# Fitting a nanobody to riboflavin kinase

An arginine on a strand of bacterial riboflavin kinase is the landmark of this site: the starting nanobody both packs against it and forms a salt bridge with it. All structures and binding changes described here are a computational model's predictions rather than observations.

Target sequence: MQTVTGIITPHRGRGTRLGVPTINLPAPADIPDGVYAGYVQHQSNRYPAAVFVGAAITFGEQDRQIEAHIIDQTITLTGAVTIDLIKCIRPNQRFPNSEQLQQQMQSDIRVIKQCLQELSQNN

Starting nanobody: QVKLQQSGGGLVQPGGSLRLSCAASESISRPHVMGWYRQAPGNQRELVATITSGGSINYADSVKGRFTISRDNAKNTVYLQMNNLEPGDTAVYYCNLVVEYRPGLSYEYWGQGTQVTVSS

Co-folded model of the target and the binder:
């Protein structure tokens, strides 16, 4: 399990994508790119999350980001957060269209939920 | 669904110039990259130039100093000014749009392709 701590500030166009809450932080160099099952910790709460690690196109190839999507909840968080990366479920991919990307993301959420349920003893 | 409409291209002598245009059918609010790739017969499609929504530019080594990419945000259009053209620049040029959904995760659209022929 790897952890990343950061401060979430509200930014137009970055805090929520497609009406779903998201969290964006710079990615440490020692965390491999990929899609992870994980958690977002904020105050006394721990939320299951899909965590995406990779290069952000608009920041250049060396500007790596972590983005966490809280699963099954519409919650906007600000202030200090901790992201727990539990298990990489697949590598990053470029998709031939938005529909295929969105279909894969829905499958990822199902896989992540199952992964976190099965790893009930993982820390 | 975004569509990319290319224009420009044609036949030109070595040392000549051409300007390619690629218009996106709508503005793109997400982070994105636009640019050109080219493909000569029997070869793989190769990168020529890109420009990000934030303005960062990248060129293939083979075109640096000869080609200039630019964009007009009001027209959702990207341009490739090609100067001092060589026979090795002969190819079909494809406009490409890559839209970022999440870091490391993207999807793309391609233009129809424009033939550029450099011949004496």

Residues are numbered sequentially along each chain, not by an antibody scheme. Each mutant is made from, and compared with, the best design so far, called the incumbent. Replacements are always in the binder.

## 1. Y101→K

Problem: The binder's Y101, in CDR3, packs against target L18, L101 and M105, and its backbone hydrogen-bonds to target R17. How does lysine compare?

Solution: The replacement is predicted to be harmless, and the incumbent stays. Lysine keeps only target L101 and M105, perhaps because its hydrocarbon stem stands in for part of the ring.

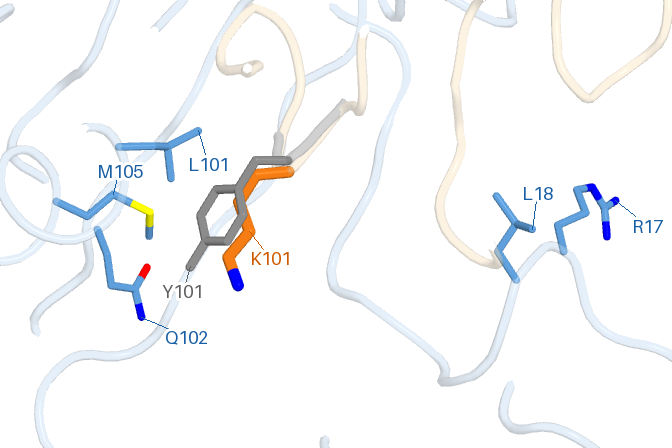
Y101→K with target R17, L18, L101 and M105; in close-ups the old side chain is gray, the new one orange and the target's residues blue. Here and below, any dashes link polar atoms that lie close in one sampled model; a bond that most other predictions lack is treated as absent in the text.

## 2. R30→G, P103→L, G104→I

Problem: In CDR1, R30 rests on target L18. In CDR3, P103 touches target G54, Q65 and E67, while G104 shares a backbone hydrogen bond with target A55. What follows from replacing all three?

Solution: The modelled interface deteriorates sharply, and no reliable pose emerges. Branched isoleucine may not fit where glycine does, but no single replacement can be blamed.

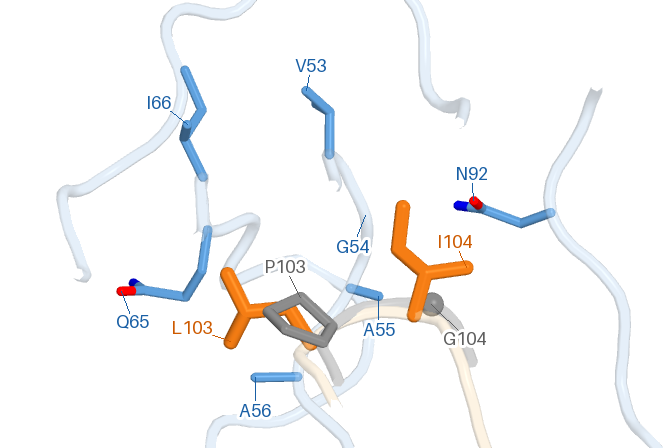
P103→L and G104→I, laid onto the incumbent's pose, near target G54, A55 and Q65.

## 3. Y101→A

Problem: Alanine removes the ring that binder Y101 lays against target L18, L101 and M105. What does that do?

Solution: The mutant performs much like the incumbent in silico. Alanine touches only target L101, while binder R102 shifts its packing from target E67 to R17. The ring seems to contribute little.

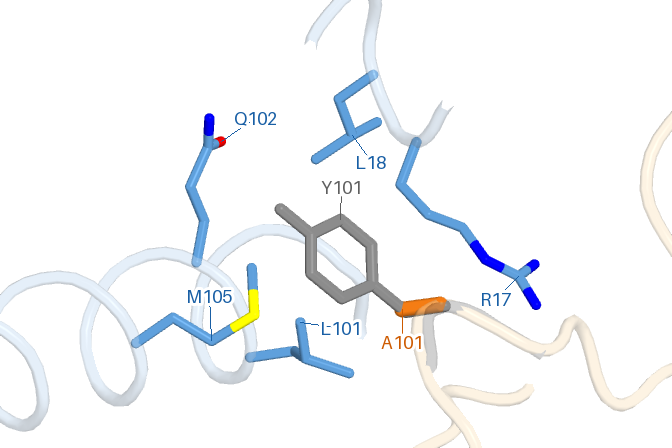
Y101→A beside target L18, L101 and M105.

## 4. S106→E

Problem: S106, in CDR3, hydrogen-bonds to the landmark arginine, target R94, and pairs backbones with target F95. How does a negative charge fare here?

Solution: Predicted binding holds level. Glutamate keeps the backbone bond, packs on R94 and forms a salt bridge with it. Binder E108 already pairs with that arginine, which may leave little to gain.

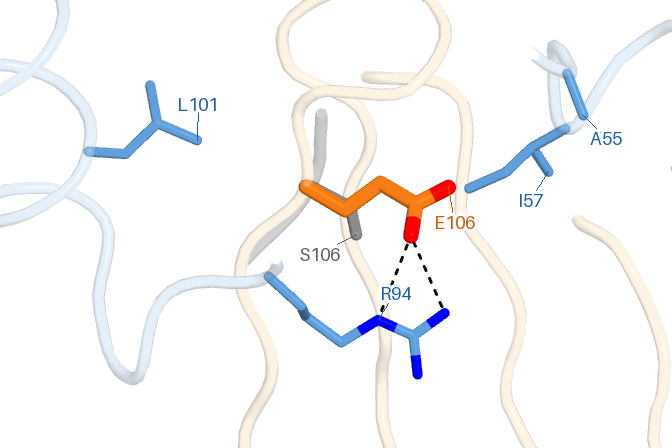
S106→E near target R94 and I57.

## 5. Y101→S

Problem: What if small, polar serine faces target L18, L101 and M105 in place of binder Y101?

Solution: The modelled interface neither improves nor deteriorates appreciably. Serine reaches only target L101. Together with lysine and alanine, it suggests a position indifferent to size and polarity.

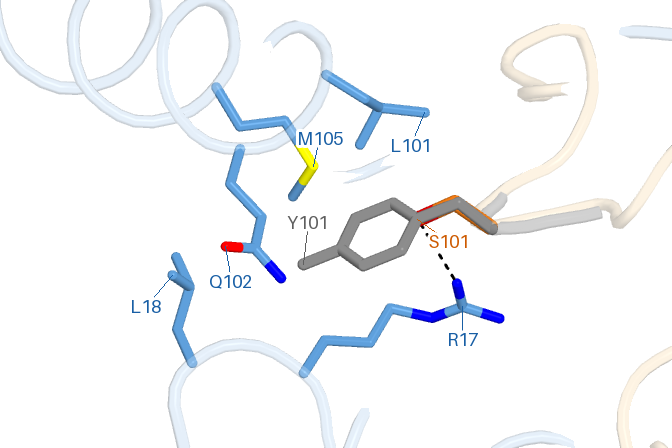
Y101→S beside target L18, L101 and M105.

## 6. R30→W, P31→N, G104→T

Problem: The binder's R30 and P31 lie against target L18 and T58 respectively, and G104 bonds to the backbone of target A55. How do tryptophan, asparagine and threonine do?

Solution: The mutant underperforms badly in silico and has no dependable pose. As in mutant 2, both R30 and G104 are replaced, so their effects remain entangled.

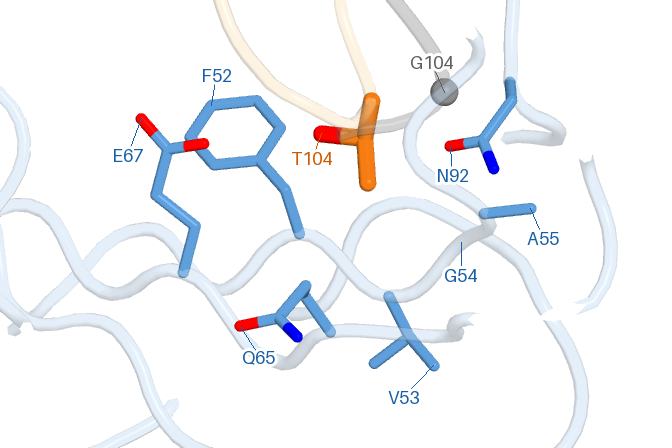
G104→T near target F52, G54 and A55.

## 7. E100→W

Problem: E100, in CDR3, packs on target loop residues A56 and I57 and hydrogen-bonds to the I57 backbone. What does a large aromatic do here?

Solution: The replacement is predicted to be neutral. Tryptophan keeps the packing, adds target Q62 and hydrogen-bonds to the backbone of target A55 instead. The binder also loses touch with target L18, so gains and losses may cancel.

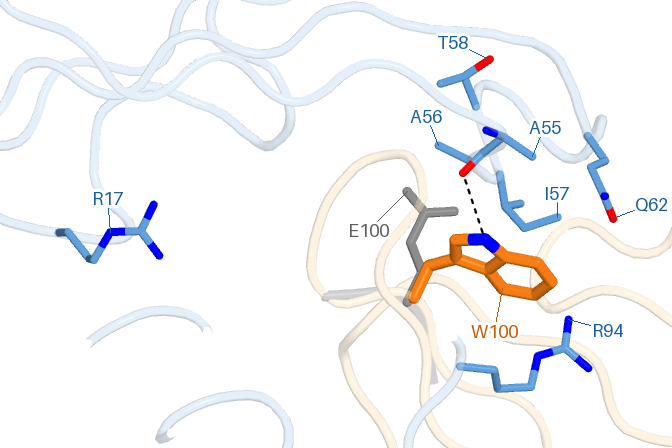
E100→W beside target A55, A56, I57 and Q62.

## 8. R102→K

Problem: The binder's R102, in CDR3, packs on target strand residues F52 and E67 and forms a salt bridge with E67. Does the kind of positive side chain matter?

Solution: The mutant is predicted to bind more tightly and becomes the incumbent. Lysine keeps the same contacts, so they do not explain the gain. Elsewhere, binder T52 and V98 now pack on target T58 and I57 respectively, hinting at a subtle reseating.

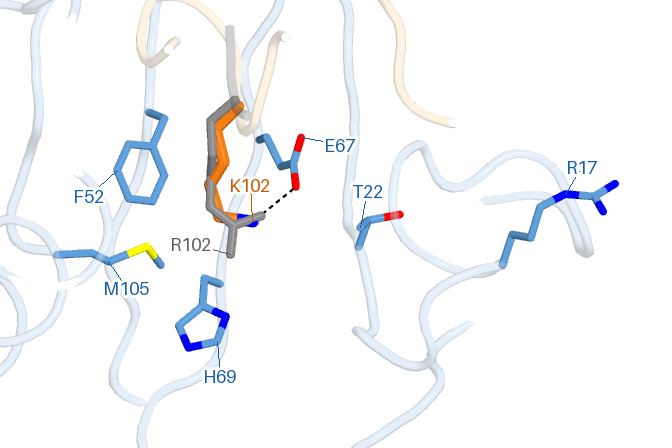
R102→K beside target F52 and E67.

## 9. T52→K, S53→G, Y107→H

Problem: In CDR2, T52 leans on target T58 and S53 grazes it. In CDR3, Y107 lies against target F95, N97, S98 and L101. What do these three replacements bring?

Solution: They are predicted to be very harmful. Lysine merely brushes target I57 and F59, glycine makes no lasting contact, and histidine keeps tyrosine's partners. Lost T58 packing or a smaller, more polar ring could be responsible.

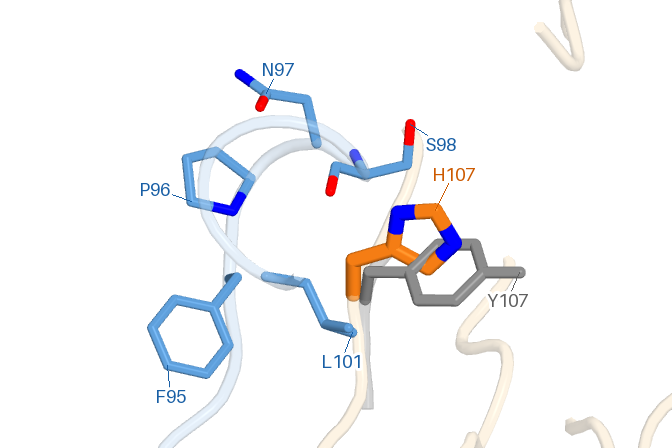
Y107→H against target F95, N97, S98 and L101.

## 10. S29→V

Problem: The binder's S29, in CDR1, only skims target L18. How does hydrophobic valine compare?

Solution: Little changes in silico. Valine has no consistent contact with the target, which suggests this position lies outside the working interface.

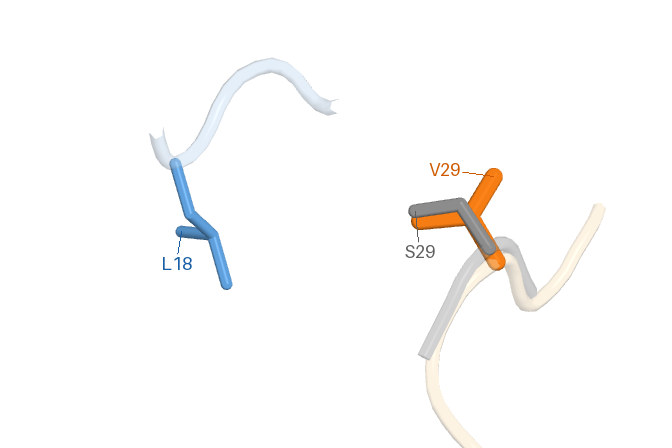
S29→V near target L18.

## 11. P31→I, G104→T, E108→D

Problem: Binder P31 touches target T58, and G104 bonds to target A55. E108, in CDR3, forms a salt bridge with target R94 and a backbone bond with F95. What happens when all three change?

Solution: Far weaker binding is predicted, with no trustworthy pose. Replacing G104 is the common thread with mutants 2 and 6, although the shorter acid or the lost proline may also matter.

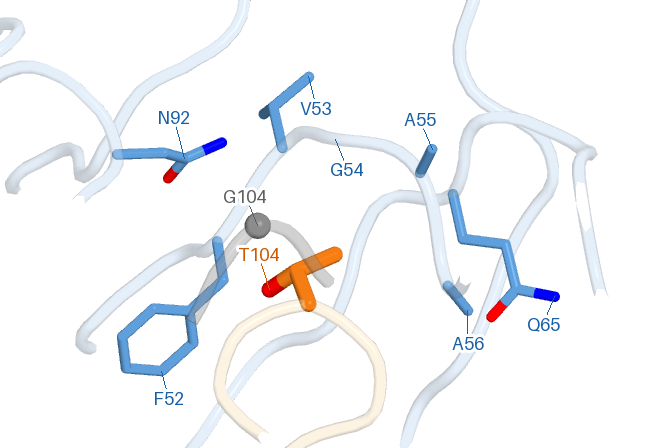
G104→T near target F52, G54, A55 and N92.

## 12. V98→L, K102→R, L105→Q

Problem: In CDR3, V98 packs on target I57 and R94, K102 pairs with target E67, and L105 touches target F52. What is the combined effect of these replacements?

Solution: The modelled interface improves, and all three carry forward in a new incumbent. Leucine keeps valine's partners, and arginine keeps the salt bridge. Glutamine packs on target F52 and M105 and hydrogen-bonds to target R90 and N92, while binder G104 gains a backbone bond to target Q93. An amide plausibly suits this partly polar spot, but its contribution is not isolated.

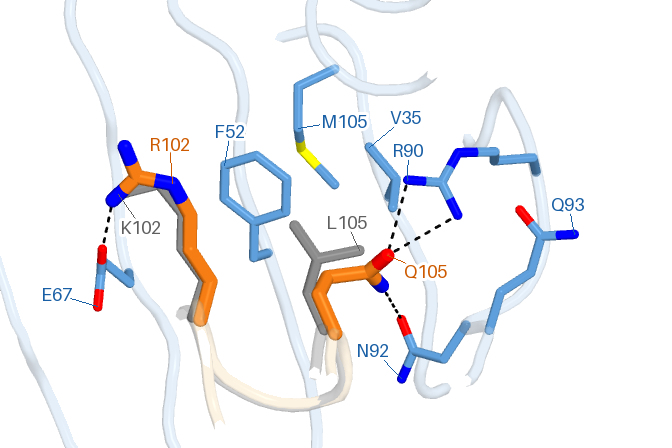
L105→Q and K102→R among target F52, E67, R90, N92 and M105.

## 13. Y107→F

Problem: Binder Y107 covers target F95, N97, S98 and L101, where a strand leads into a helix. What does removing its hydroxyl do?

Solution: The loss is predicted to be harmless, and the incumbent stands. Phenylalanine keeps every partner, so the ring probably does the work.

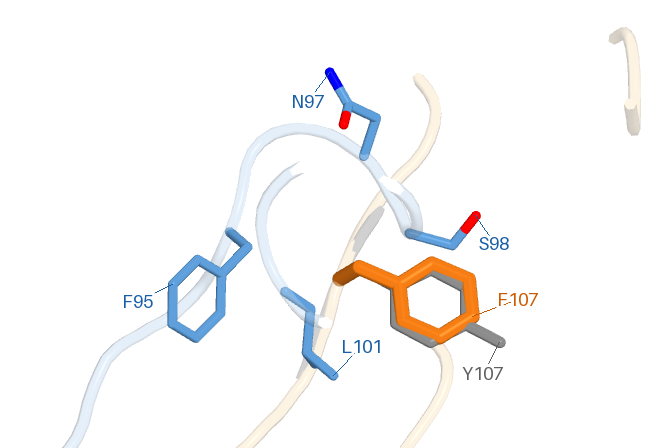
Y107→F against target F95, N97, S98 and L101.

## 14. P31→F, L98→G, S106→E

Problem: Binder P31 now just grazes target I57 and T58, L98 packs on target I57 and R94, and S106 pairs backbones with target Q93 and F95. How does this combination fare?

Solution: It falls far behind in silico, without a credible pose. S106→E alone was neutral in an earlier design, so suspicion falls on the lost leucine packing or the bulky phenylalanine.

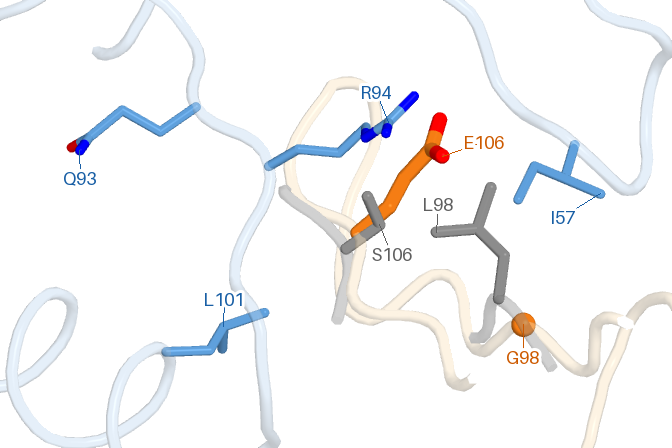
S106→E and L98→G near target I57, Q93 and R94.

## 15. Y101→F

Problem: In the incumbent, binder Y101 packs only on target L101. What does phenylalanine make of this helix surface?

Solution: Predicted binding is essentially unchanged. The ring adds contact with target M105, but this position again appears to matter little.

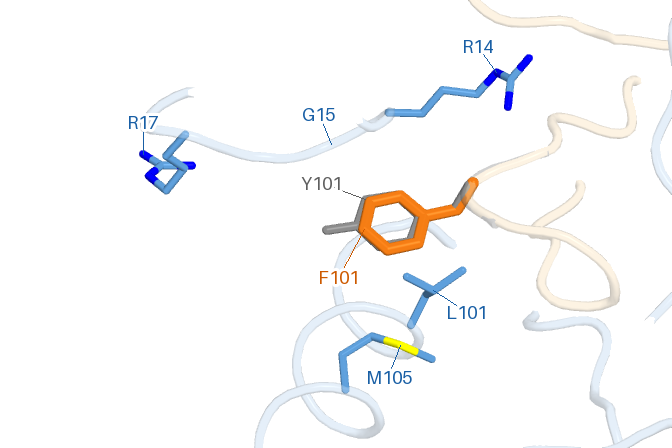
Y101→F beside target L101 and M105.

## 16. P103→L

Problem: Binder P103 sits against target G54, Q65 and E67. How does leucine do as the sole replacement?

Solution: The mutant outperforms the incumbent in silico and succeeds it. Leucine packs on target A56, Q65, I66 and E67, and its backbone hydrogen-bonds to E67. Binder R102 gains a hydrogen bond to target H69, while G104 loses its bond to target A55. Leucine reaches further than proline and has a free backbone NH, either of which may help. Its presence in mutant 2 therefore says little against it.

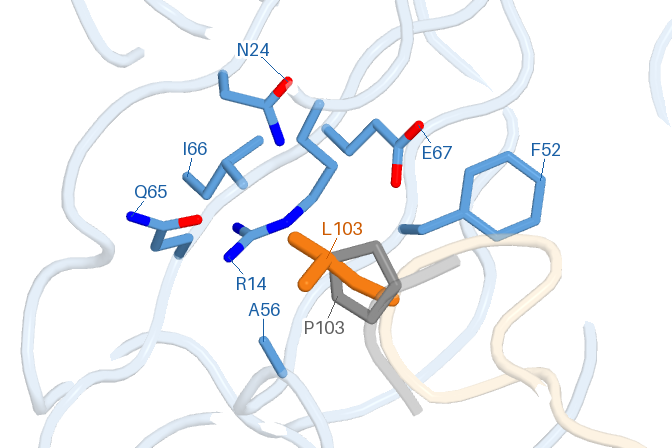
P103→L beside target A56, Q65, I66 and E67.

## The resulting design

Mutant 16 is the best overall, with a confidently modelled interface and much tighter predicted binding than the start. It carries V98→L, P103→L and L105→Q, with position 102 back at arginine.

Final nanobody: QVKLQQSGGGLVQPGGSLRLSCAASESISRPHVMGWYRQAPGNQRELVATITSGGSINYADSVKGRFTISRDNAKNTVYLQMNNLEPGDTAVYYCNLLVEYRLGQSYEYWGQGTQVTVSS

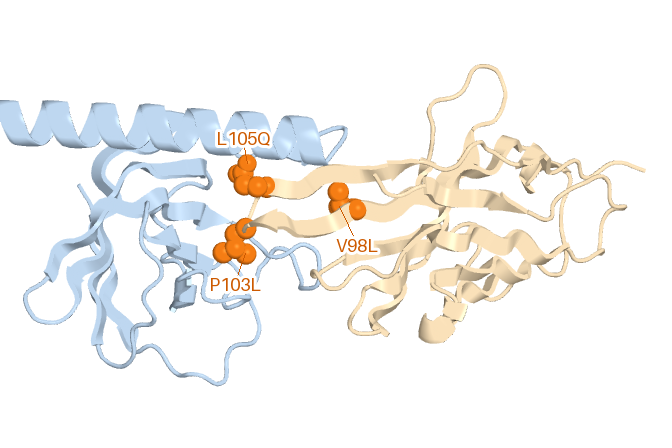
The whole final complex, with the target pale blue, the binder pale orange and side chains that differ from the start as orange spheres.

## What this target wants

The predictions favor an interface carried by CDR3. At binder position 102 they favor a positive charge facing target E67, and at 103 a leucine against target A56, Q65 and I66. Glutamine at 105, bonding to target R90 and N92, and leucine at 98, packing on target I57 and R94, are favored as part of a combination.

The best model also pairs the backbone of binder 104, 106 and 108 with target Q93 and F95, and sets binder E108 against target R94. Position 107 takes tyrosine or phenylalanine over target F95. Position 101 accepts every side chain tried, and 29, 100 and 106 each tolerate the alternative tested.

The predictions argue against replacing binder G104 with a branched residue and, less clearly, against replacing P31, stripping the side chain from 98 or disturbing T52 and S53 along with Y107. These cautions all come from combined replacements, so the individual causes remain uncertain.